# Side-chain substitutions in a minibinder against a Solirubrobacterales acyltransferase

Target acyltransferase: MDLRRRIVARRFRSSIERHVRPAAFGAYGSGTVVHPPLHAPRREDVQVGDSTYVLSGAQLLTGGSGGGSTGRITVGSGTYLGRDLTIVAHELVEIGDDVMGSDRLYLADTELIPGPDGPVPSTPRPVRIGAGVFLGTGAMVLPGVTVGARSLVAAGAVVDRDVPPNAVVAGNPARVVRRFDPGAGGWVQPARD

Starting minibinder: MLSKAQRELAEVNRELQNGEIASPKEYFEKVEDVVMNSDDEEMKKEYREMEKFAKKLLKQWEQ

The predicted pose of the binder on its target:
């Protein structure tokens, strides 16, 4: 490589180091920005749609589900994810379109369980975040959970079960505190039964 | 030690948990009021960066 190519490579790398290099990802959409630092050892297992922002400090971890296969992380289009995101996907963590996530989110399709030689990962159960969802600061979504579309997950919520669409959930463990009722034309407290 | 703005946001979150906030729109209005009336310029900057996404969500949630 001659000197001119080395200089161009340095300028290209400098520009890319404000934004993570797109070519390493399984998919990286138009207008998408992933801010460094990023810890994603298997970026080929990560797909990101168009016009999506992932702020600095993300950890995107994929592992084998056994038999040598690895998990997948998919993030849709028009989505914003805050600083210090952690995703652990031994099978699948899927984030839809138009999701707005705040800082310090934790989404994992597996958890450590006791084993004969210390903790081992559980059998993964996919996590799915529907379109138009808000995830508040420090929210955690646990294995096997689907968060239905157009729902709000409050800050600090620990979501250990499915969230229906058009719902507000809060607390640890998270419970529905409001639901959209088309018949009432608005948001109502959930039925007690 | 939490700042004044951080304490006020924690109170808004507690109101949400207690079912005292009637809608996502009211929730975001309360959050915006706390952030924009604070002297925390970093918090304000972050909110402005997120604002277009927040407006998009509110439109989807109102119909």
């Amino acid at each position: 490589m001659d000197l001119r190519r080395r200089i161009v490579a340095r300028r290209f790398r400098s520009s890319i180091e404000r934004h993570v290099r797109p070519a390493a990802f399984g998919a990286y959409g138009s207008g998408t920005v992933v801010h460094p630092p990023l810890h994603a050892p298997r970026r080929e297992d990560v797909q990101v749609g168009d016009s999506t922002y992932v702020l600095s400090g993300a950890q995107l971890l994929t592992g084998g589900s056994g038999g040598g296969s690895t998990g997948r992380i998919t993030v849709g289009s028009g989505t914003y994810l805050g600083r210090d995101l952690t995703i652990v996907a031994h099978e699948l963590v899927e984030i839809g379109d138009d999701v707005m996530g705040s800082d310090r989110l934790y989404l994992a399709d597996t958890e450590l369980i006791p084993g004969p030689d210390g903790p081992v990962p559980s059998t993964p159960r996919p996590v799915r975040i529907g379109a138009g969802v808000f995830l508040g600061t420090g929210a955690m979504v646990l294995p096997g959970v689907t968060v239905g579309a157009r729902s709000l997950v409050a800050a600090g919520a620990v979501v250990d079960r499915d969230v229906p669409p058009n719902a507000v959930v809060a607390g640890n463990p998270a419970r529905v505190v409001r639901r959209f009722d088309p018949g009432a034309g608005g948001w109502v407290q959930p039925a007690r039964d | 030690m939490l700042s004044k703005a951080q304490r006020e946001l924690a109170e808004v979150n507690r109101e949400l948990q207690n079912g005292e906030i009637a809608s996502p729109k009211e929730y975001f209005e309360k959050v915006e009021d706390v952030v924009m009336n604070s002297d925390d310029e970093e918090m304000k900057k972050e909110y402005r960066e997120m604002e277009k996404f927040a407006k998009k969500l509110l439109k989807q949630w109102e119909q």

The site is made mostly of target loops, with some strand residues. Its nonpolar and aromatic groups include Y80, M100, F134, L152, V168 and W187, and its charged groups include R83, D98, D103, R150 and R178. The 63-residue binder meets this surface with three helices and the loop between the first two.

All structures and outcomes here are computed, with effects on binding inferred from models of the complex rather than measured. Each candidate is built on and compared with the template, the best design up to that point.

## P24A and E46I

Binder P24, in helix 2, rests against target L152, V168 and W187. E46, in helix 3, forms a salt bridge with target R83 but lies near the like charge of target D103. Together, the substitutions are predicted to weaken binding greatly.

The candidate has no reliable placement on the target. Alanine offers less surface than the proline ring and isoleucine cannot pair with arginine, so either could be responsible.

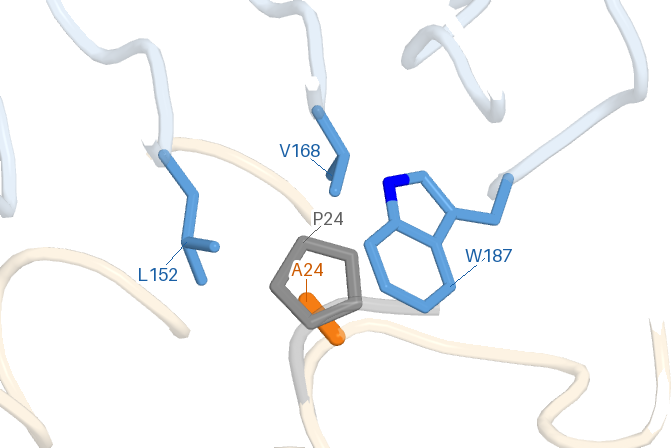
P24A beside target L152, V168 and W187, with the old side chain in gray, the new one in orange and target residues in blue. Throughout, dashed lines are the polar contacts of just the one model drawn; the text follows the consensus of the predictions, so the two can differ.

## S23W and W61Y

The binder's loop residue S23 touches target W187. W61, near the end of helix 3, packs against target F134, R150 and L152 and hydrogen-bonds to the backbone of G132 and R150. Predicted affinity decreases sharply.

The model settles on no convincing complex. Tryptophan may be too bulky for the loop, or tyrosine's hydroxyl may lack a partner at 61; the pair cannot distinguish these explanations.

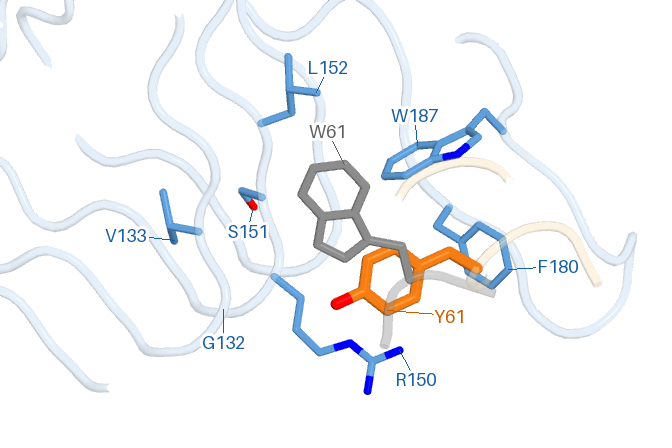
W61Y among target residues including G132, R150, L152 and W187.

## L16S and L57M

L16, in the binder's first helix, contacts target A154 and V168, while L57, in the third, lies on target M100, G132 and F134. This candidate is less likely to bind, by the model.

M57 keeps leucine's partners, whereas S16 trades its packing for a hydrogen bond to the backbone of target A155. Among other rearrangements, binder I21 loses its backbone bond to target R178. Reduced nonpolar cover at 16 is a plausible cause, though methionine may contribute.

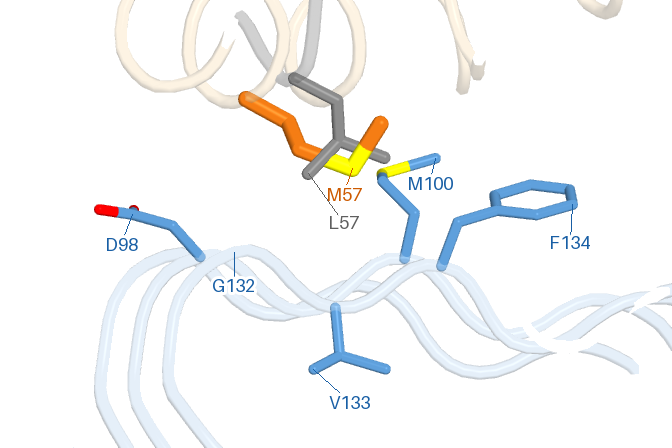
L57M with target D98, M100, G132, V133 and F134.

## W61V

Valine alone replaces binder W61, which spans target F134, R150 and L152 and makes two backbone hydrogen bonds. The substitution is predicted to weaken binding severely.

No dependable pose emerges. A short, β-branched side chain probably cannot cover the surface that an aromatic ring reaches, and it also suits a helix less well.

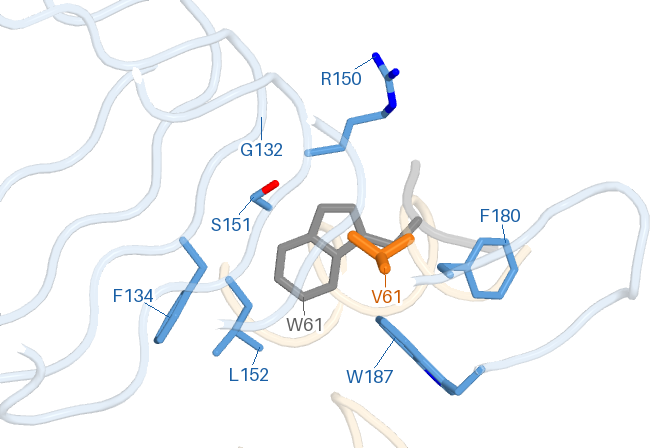
W61V with target residues including F134, R150, L152 and W187.

## G19P

Binder G19 lies in the loop after helix 1, where its backbone hydrogen-bonds to target R178. With proline here, predicted affinity falls steeply.

The binder's position becomes uncertain. Glycine can adopt backbone angles that proline cannot, so the substitution may distort the loop that meets R178.

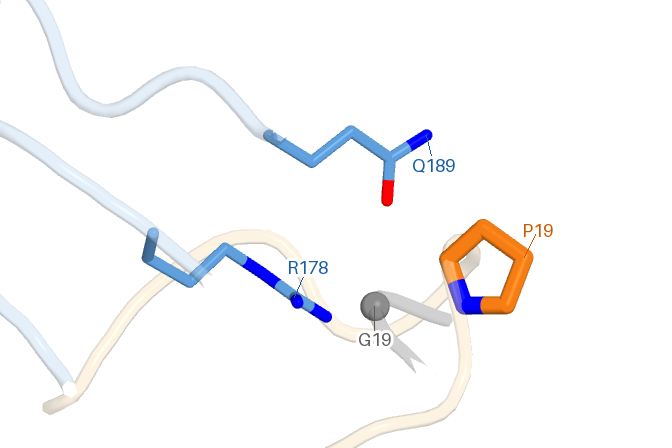
G19P near target R178 and Q189.

## P24I

Isoleucine takes the place of binder P24 against target L152, V168 and W187. By the model, binding becomes far less likely.

The prediction yields no trustworthy arrangement of the two chains. Since isoleucine is amply hydrophobic, the position seems to need something more specific, perhaps proline's compact shape or its restraint of the backbone at the start of helix 2.

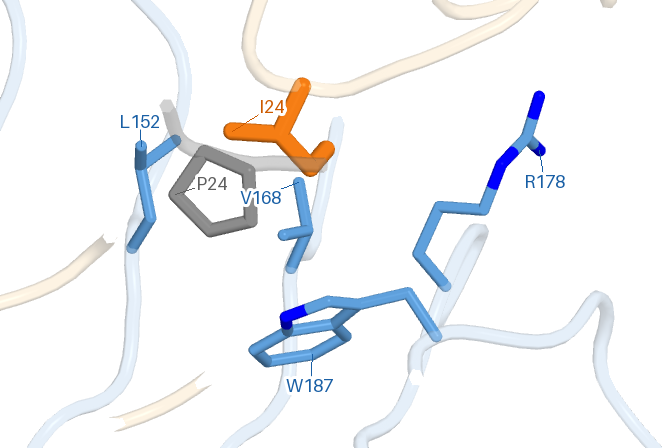
P24I with target L152, V168, R178 and W187.

## N13Q and A22T

Binder N13, in helix 1, only grazes target A155, and loop residue A22 makes slight contact with target R178 and W187. The pair is predicted to weaken binding substantially.

Q13 now packs on A155, and T22 just brushes W187. However, binder G19 and I21 both lose their backbone bonds to R178, and P24 leaves target V168. Threonine's branch may disturb the loop, although its effect is not separated from that of glutamine.

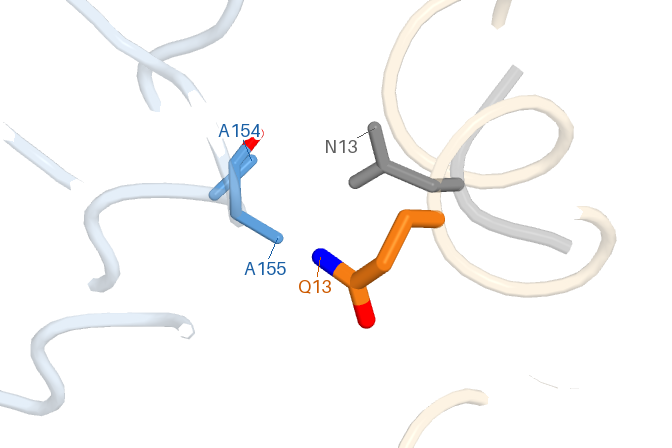
N13Q beside target A154 and A155.

## W61F

Phenylalanine replaces binder W61, whose contacts are with target G132, F134, R150 and L152. Predicted affinity increases, and this candidate becomes the template.

F61 gives up both hydrogen bonds and packs on target R150, S151 and W187, while binder Q63 gains contact with target F180. Tryptophan's hydrogen bonds are evidently dispensable in the model. The smaller ring may fit better toward W187 while retaining the broad face that valine lacks.

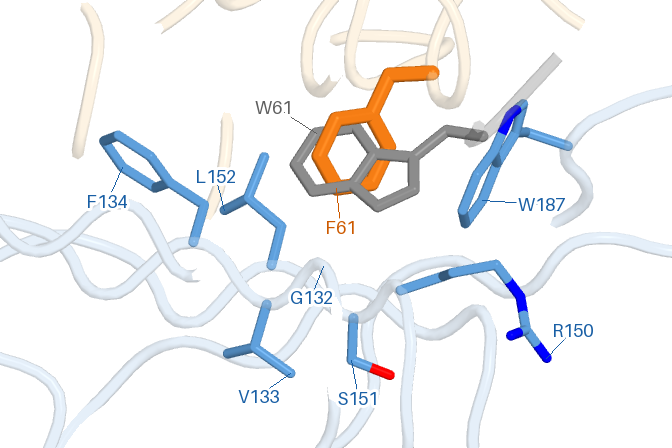
W61F among target residues including F134, R150, S151 and W187.

## S23A and K52N

Binder S23 lies against target W187, whereas K52, in helix 3, has no consistent target partner. The model makes this candidate much less likely to bind.

It cannot be placed with confidence. A serine just before a helix often caps it through its hydroxyl, and asparagine supports a helix less well than lysine. Either substitution could therefore act through the binder's own structure.

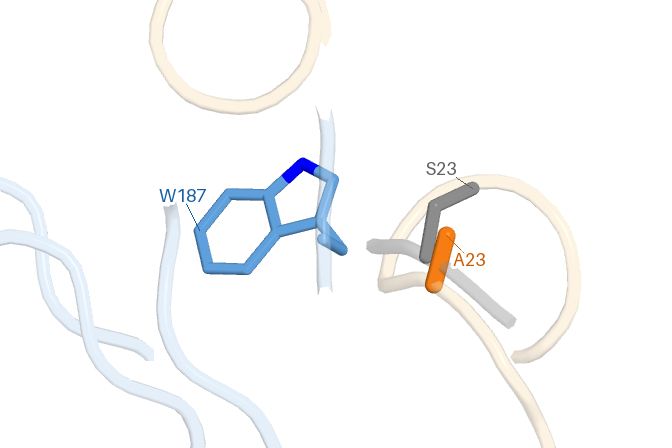
S23A next to target W187.

## E42D

Binder E42, in helix 3, makes no lasting contact with the target. Shortening it to aspartate is predicted to weaken binding.

D42 also has no steady partner, and a hydrogen bond that the template makes from distant N13 to the backbone of target A155 disappears. The local contacts do not explain the result, though aspartate's lower helix propensity may matter.

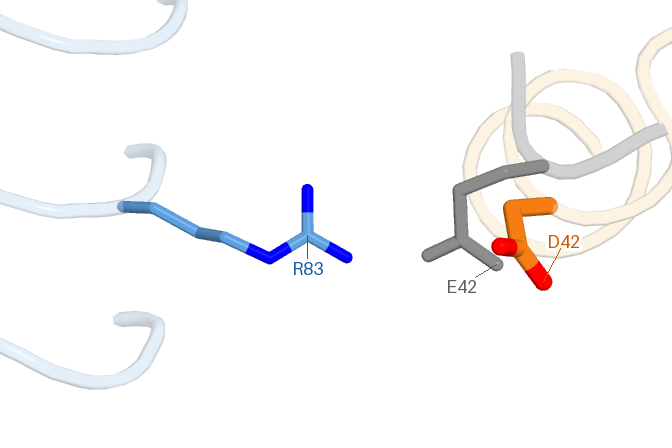
E42D with target R83.

## E46H and L57F

In the template, binder E46 packs and forms a salt bridge with target R83, close to the acidic D103. Binder L57 rests on target M100 and F134. The substitutions are predicted to strengthen binding, and both are carried forward.

H46 hydrogen-bonds to R83, and F57 keeps leucine's partners while adding target R150, S151 and L152. The pose shifts: binder L16 leaves target A154 and gains A170 and V177, and binder A22 adds a backbone bond to R178. Relief of repulsion near D103 and wider packing at 57 are both plausible, but neither is tested alone.

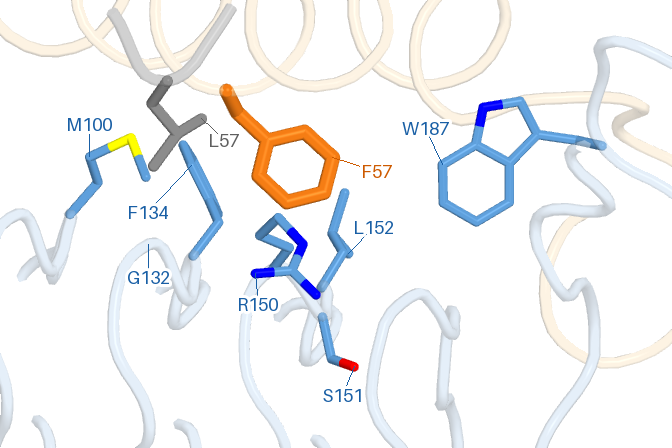
L57F with target residues including M100, F134, R150, S151 and L152.

## S23D and F61W

Binder S23 touches target W187, and F61 now sits among target R150, N166, F180 and W187. This combination produces a large decrease in predicted affinity.

D23 and W61 keep the same partners, so the contacts offer no clear explanation. The earlier comparison at 61 favors phenylalanine over tryptophan, but a new charge beside W187 could also be costly.

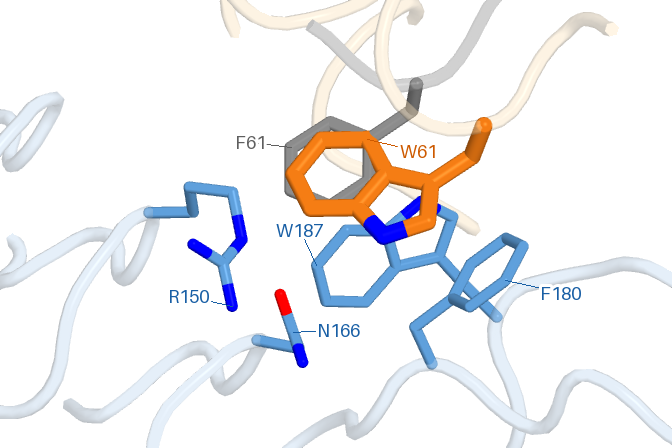
F61W with target R150, N166, F180 and W187.

## S23P and P24K

These neighboring binder residues both touch target W187, and P24 also contacts L152 and V168. The resulting candidate is far less likely to bind, by the model.

No well-defined complex is obtained. Moving proline one position earlier may reshape the entry to helix 2, while lysine brings a charge to a nonpolar patch.

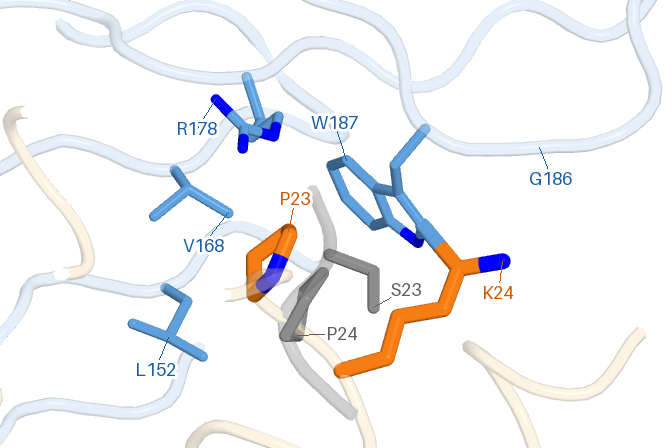
S23P and P24K with target residues including L152, V168 and W187.

## K45A and F53Y

Both positions lie in binder helix 3, where K45 has no persistent target contact and F53 packs on target Y80 and M100. Predicted affinity rises, and the template takes on both substitutions.

A45 remains uninvolved, and binder Y53 keeps phenylalanine's partners. New hydrogen bonds appear elsewhere, from binder Y27 to the backbone of target A155 and from H46 to target S102 and D103. A small adjustment in seating may account for the gain, which cannot be assigned to either substitution.

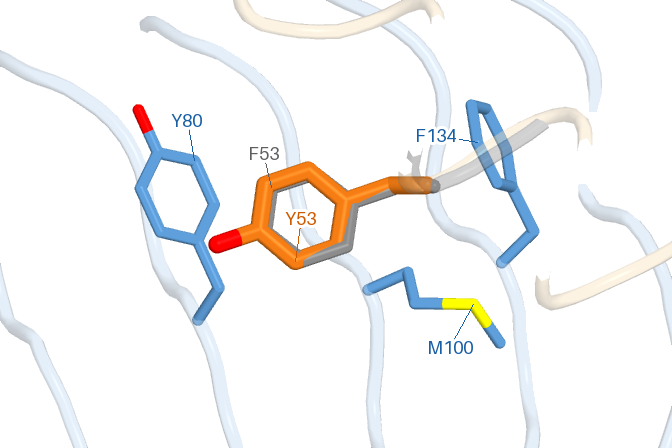
F53Y with target Y80, M100 and F134.

## S23V and F61Q

Binder S23 contacts target W187, which F61 also touches along with R150, N166 and F180. Replacing both is predicted to weaken binding considerably.

V23 stays on W187. Q61 hydrogen-bonds to the backbone of R150 and packs on F180 and W187, but no longer on R150 or N166. Among other shifts, binder H46 loses its bond to target S102. A hydrogen bond may be poor compensation for an aromatic face, though the loss of serine could matter as well.

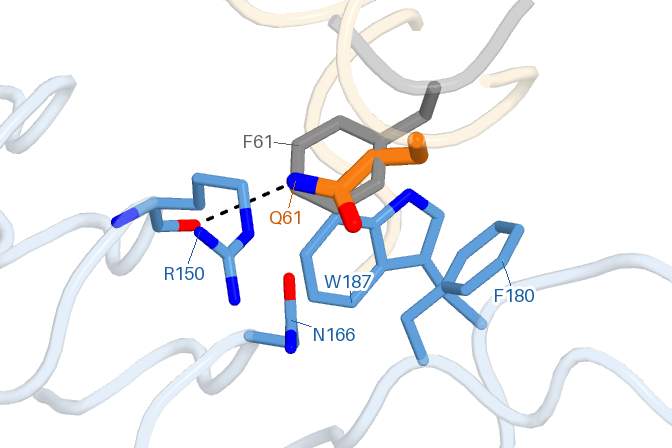
F61Q with target R150, N166, F180 and W187.

## A22T and Y53I

The backbone of binder A22 hydrogen-bonds to target R178, and binder Y53 lies on target Y80 and M100. Predicted affinity drops markedly.

The model finds no secure pose. Isoleucine removes a flat ring from the Y80 contact, and threonine may again disturb the loop. Both candidates containing A22T fare poorly, but each carries a second substitution.

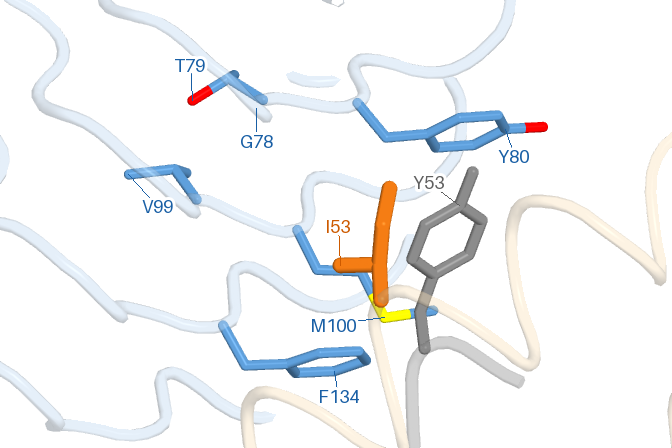
Y53I with target residues including G78, Y80, M100 and F134.

## The resulting design

The best design overall is the K45A and F53Y candidate, which also inherits W61F, E46H and L57F. Its modelled interface is confident, and it is predicted to bind much more strongly than the starting design.

Final minibinder: MLSKAQRELAEVNRELQNGEIASPKEYFEKVEDVVMNSDDEEMKAHYREMEKYAKKFLKQFEQ

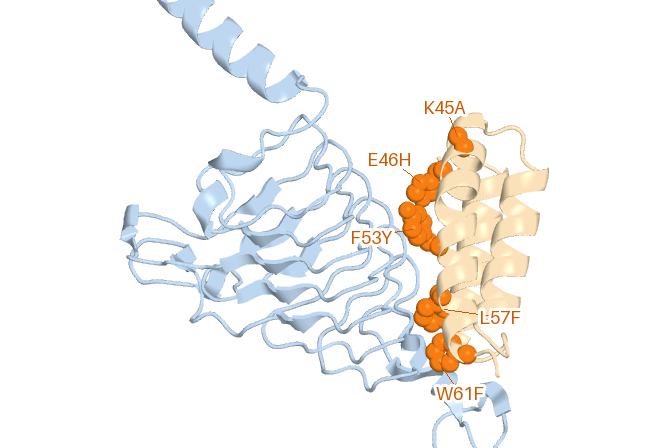
The whole final complex, with the target in pale blue, the binder in pale orange and side chains that differ from the start as orange spheres.

## What this target wants from a binder

Along helix 3, the predictions favor aromatic side chains: tyrosine at 53 against target Y80 and M100, phenylalanine at 57 across M100, F134 and L152, and phenylalanine at 61 among R150, F180 and W187. Only the preference at 61 is isolated by single substitutions. Polar contacts accompany these rings in the final model, with binder H46 bonding to target S102, D103 and T137, and binder K56 pairing with target D98.

Toward the other end of the binder, the predictions favor nonpolar L16 against target V168, A170 and V177, and P24 against L152, which binder Y27 and F28 also cover. The intervening loop does best with G19, A22 and S23 retained and the backbone at 19, 21 and 22 bonded to target R178, although the evidence for 16, 22 and 23 comes only from paired substitutions.

The models argue against proline at 19, replacing P24, and nonaromatic residues at 53 or 61, with less certainty at 53. They also caution against treating positions away from the interface as free to vary, since even E42D lowers predicted affinity.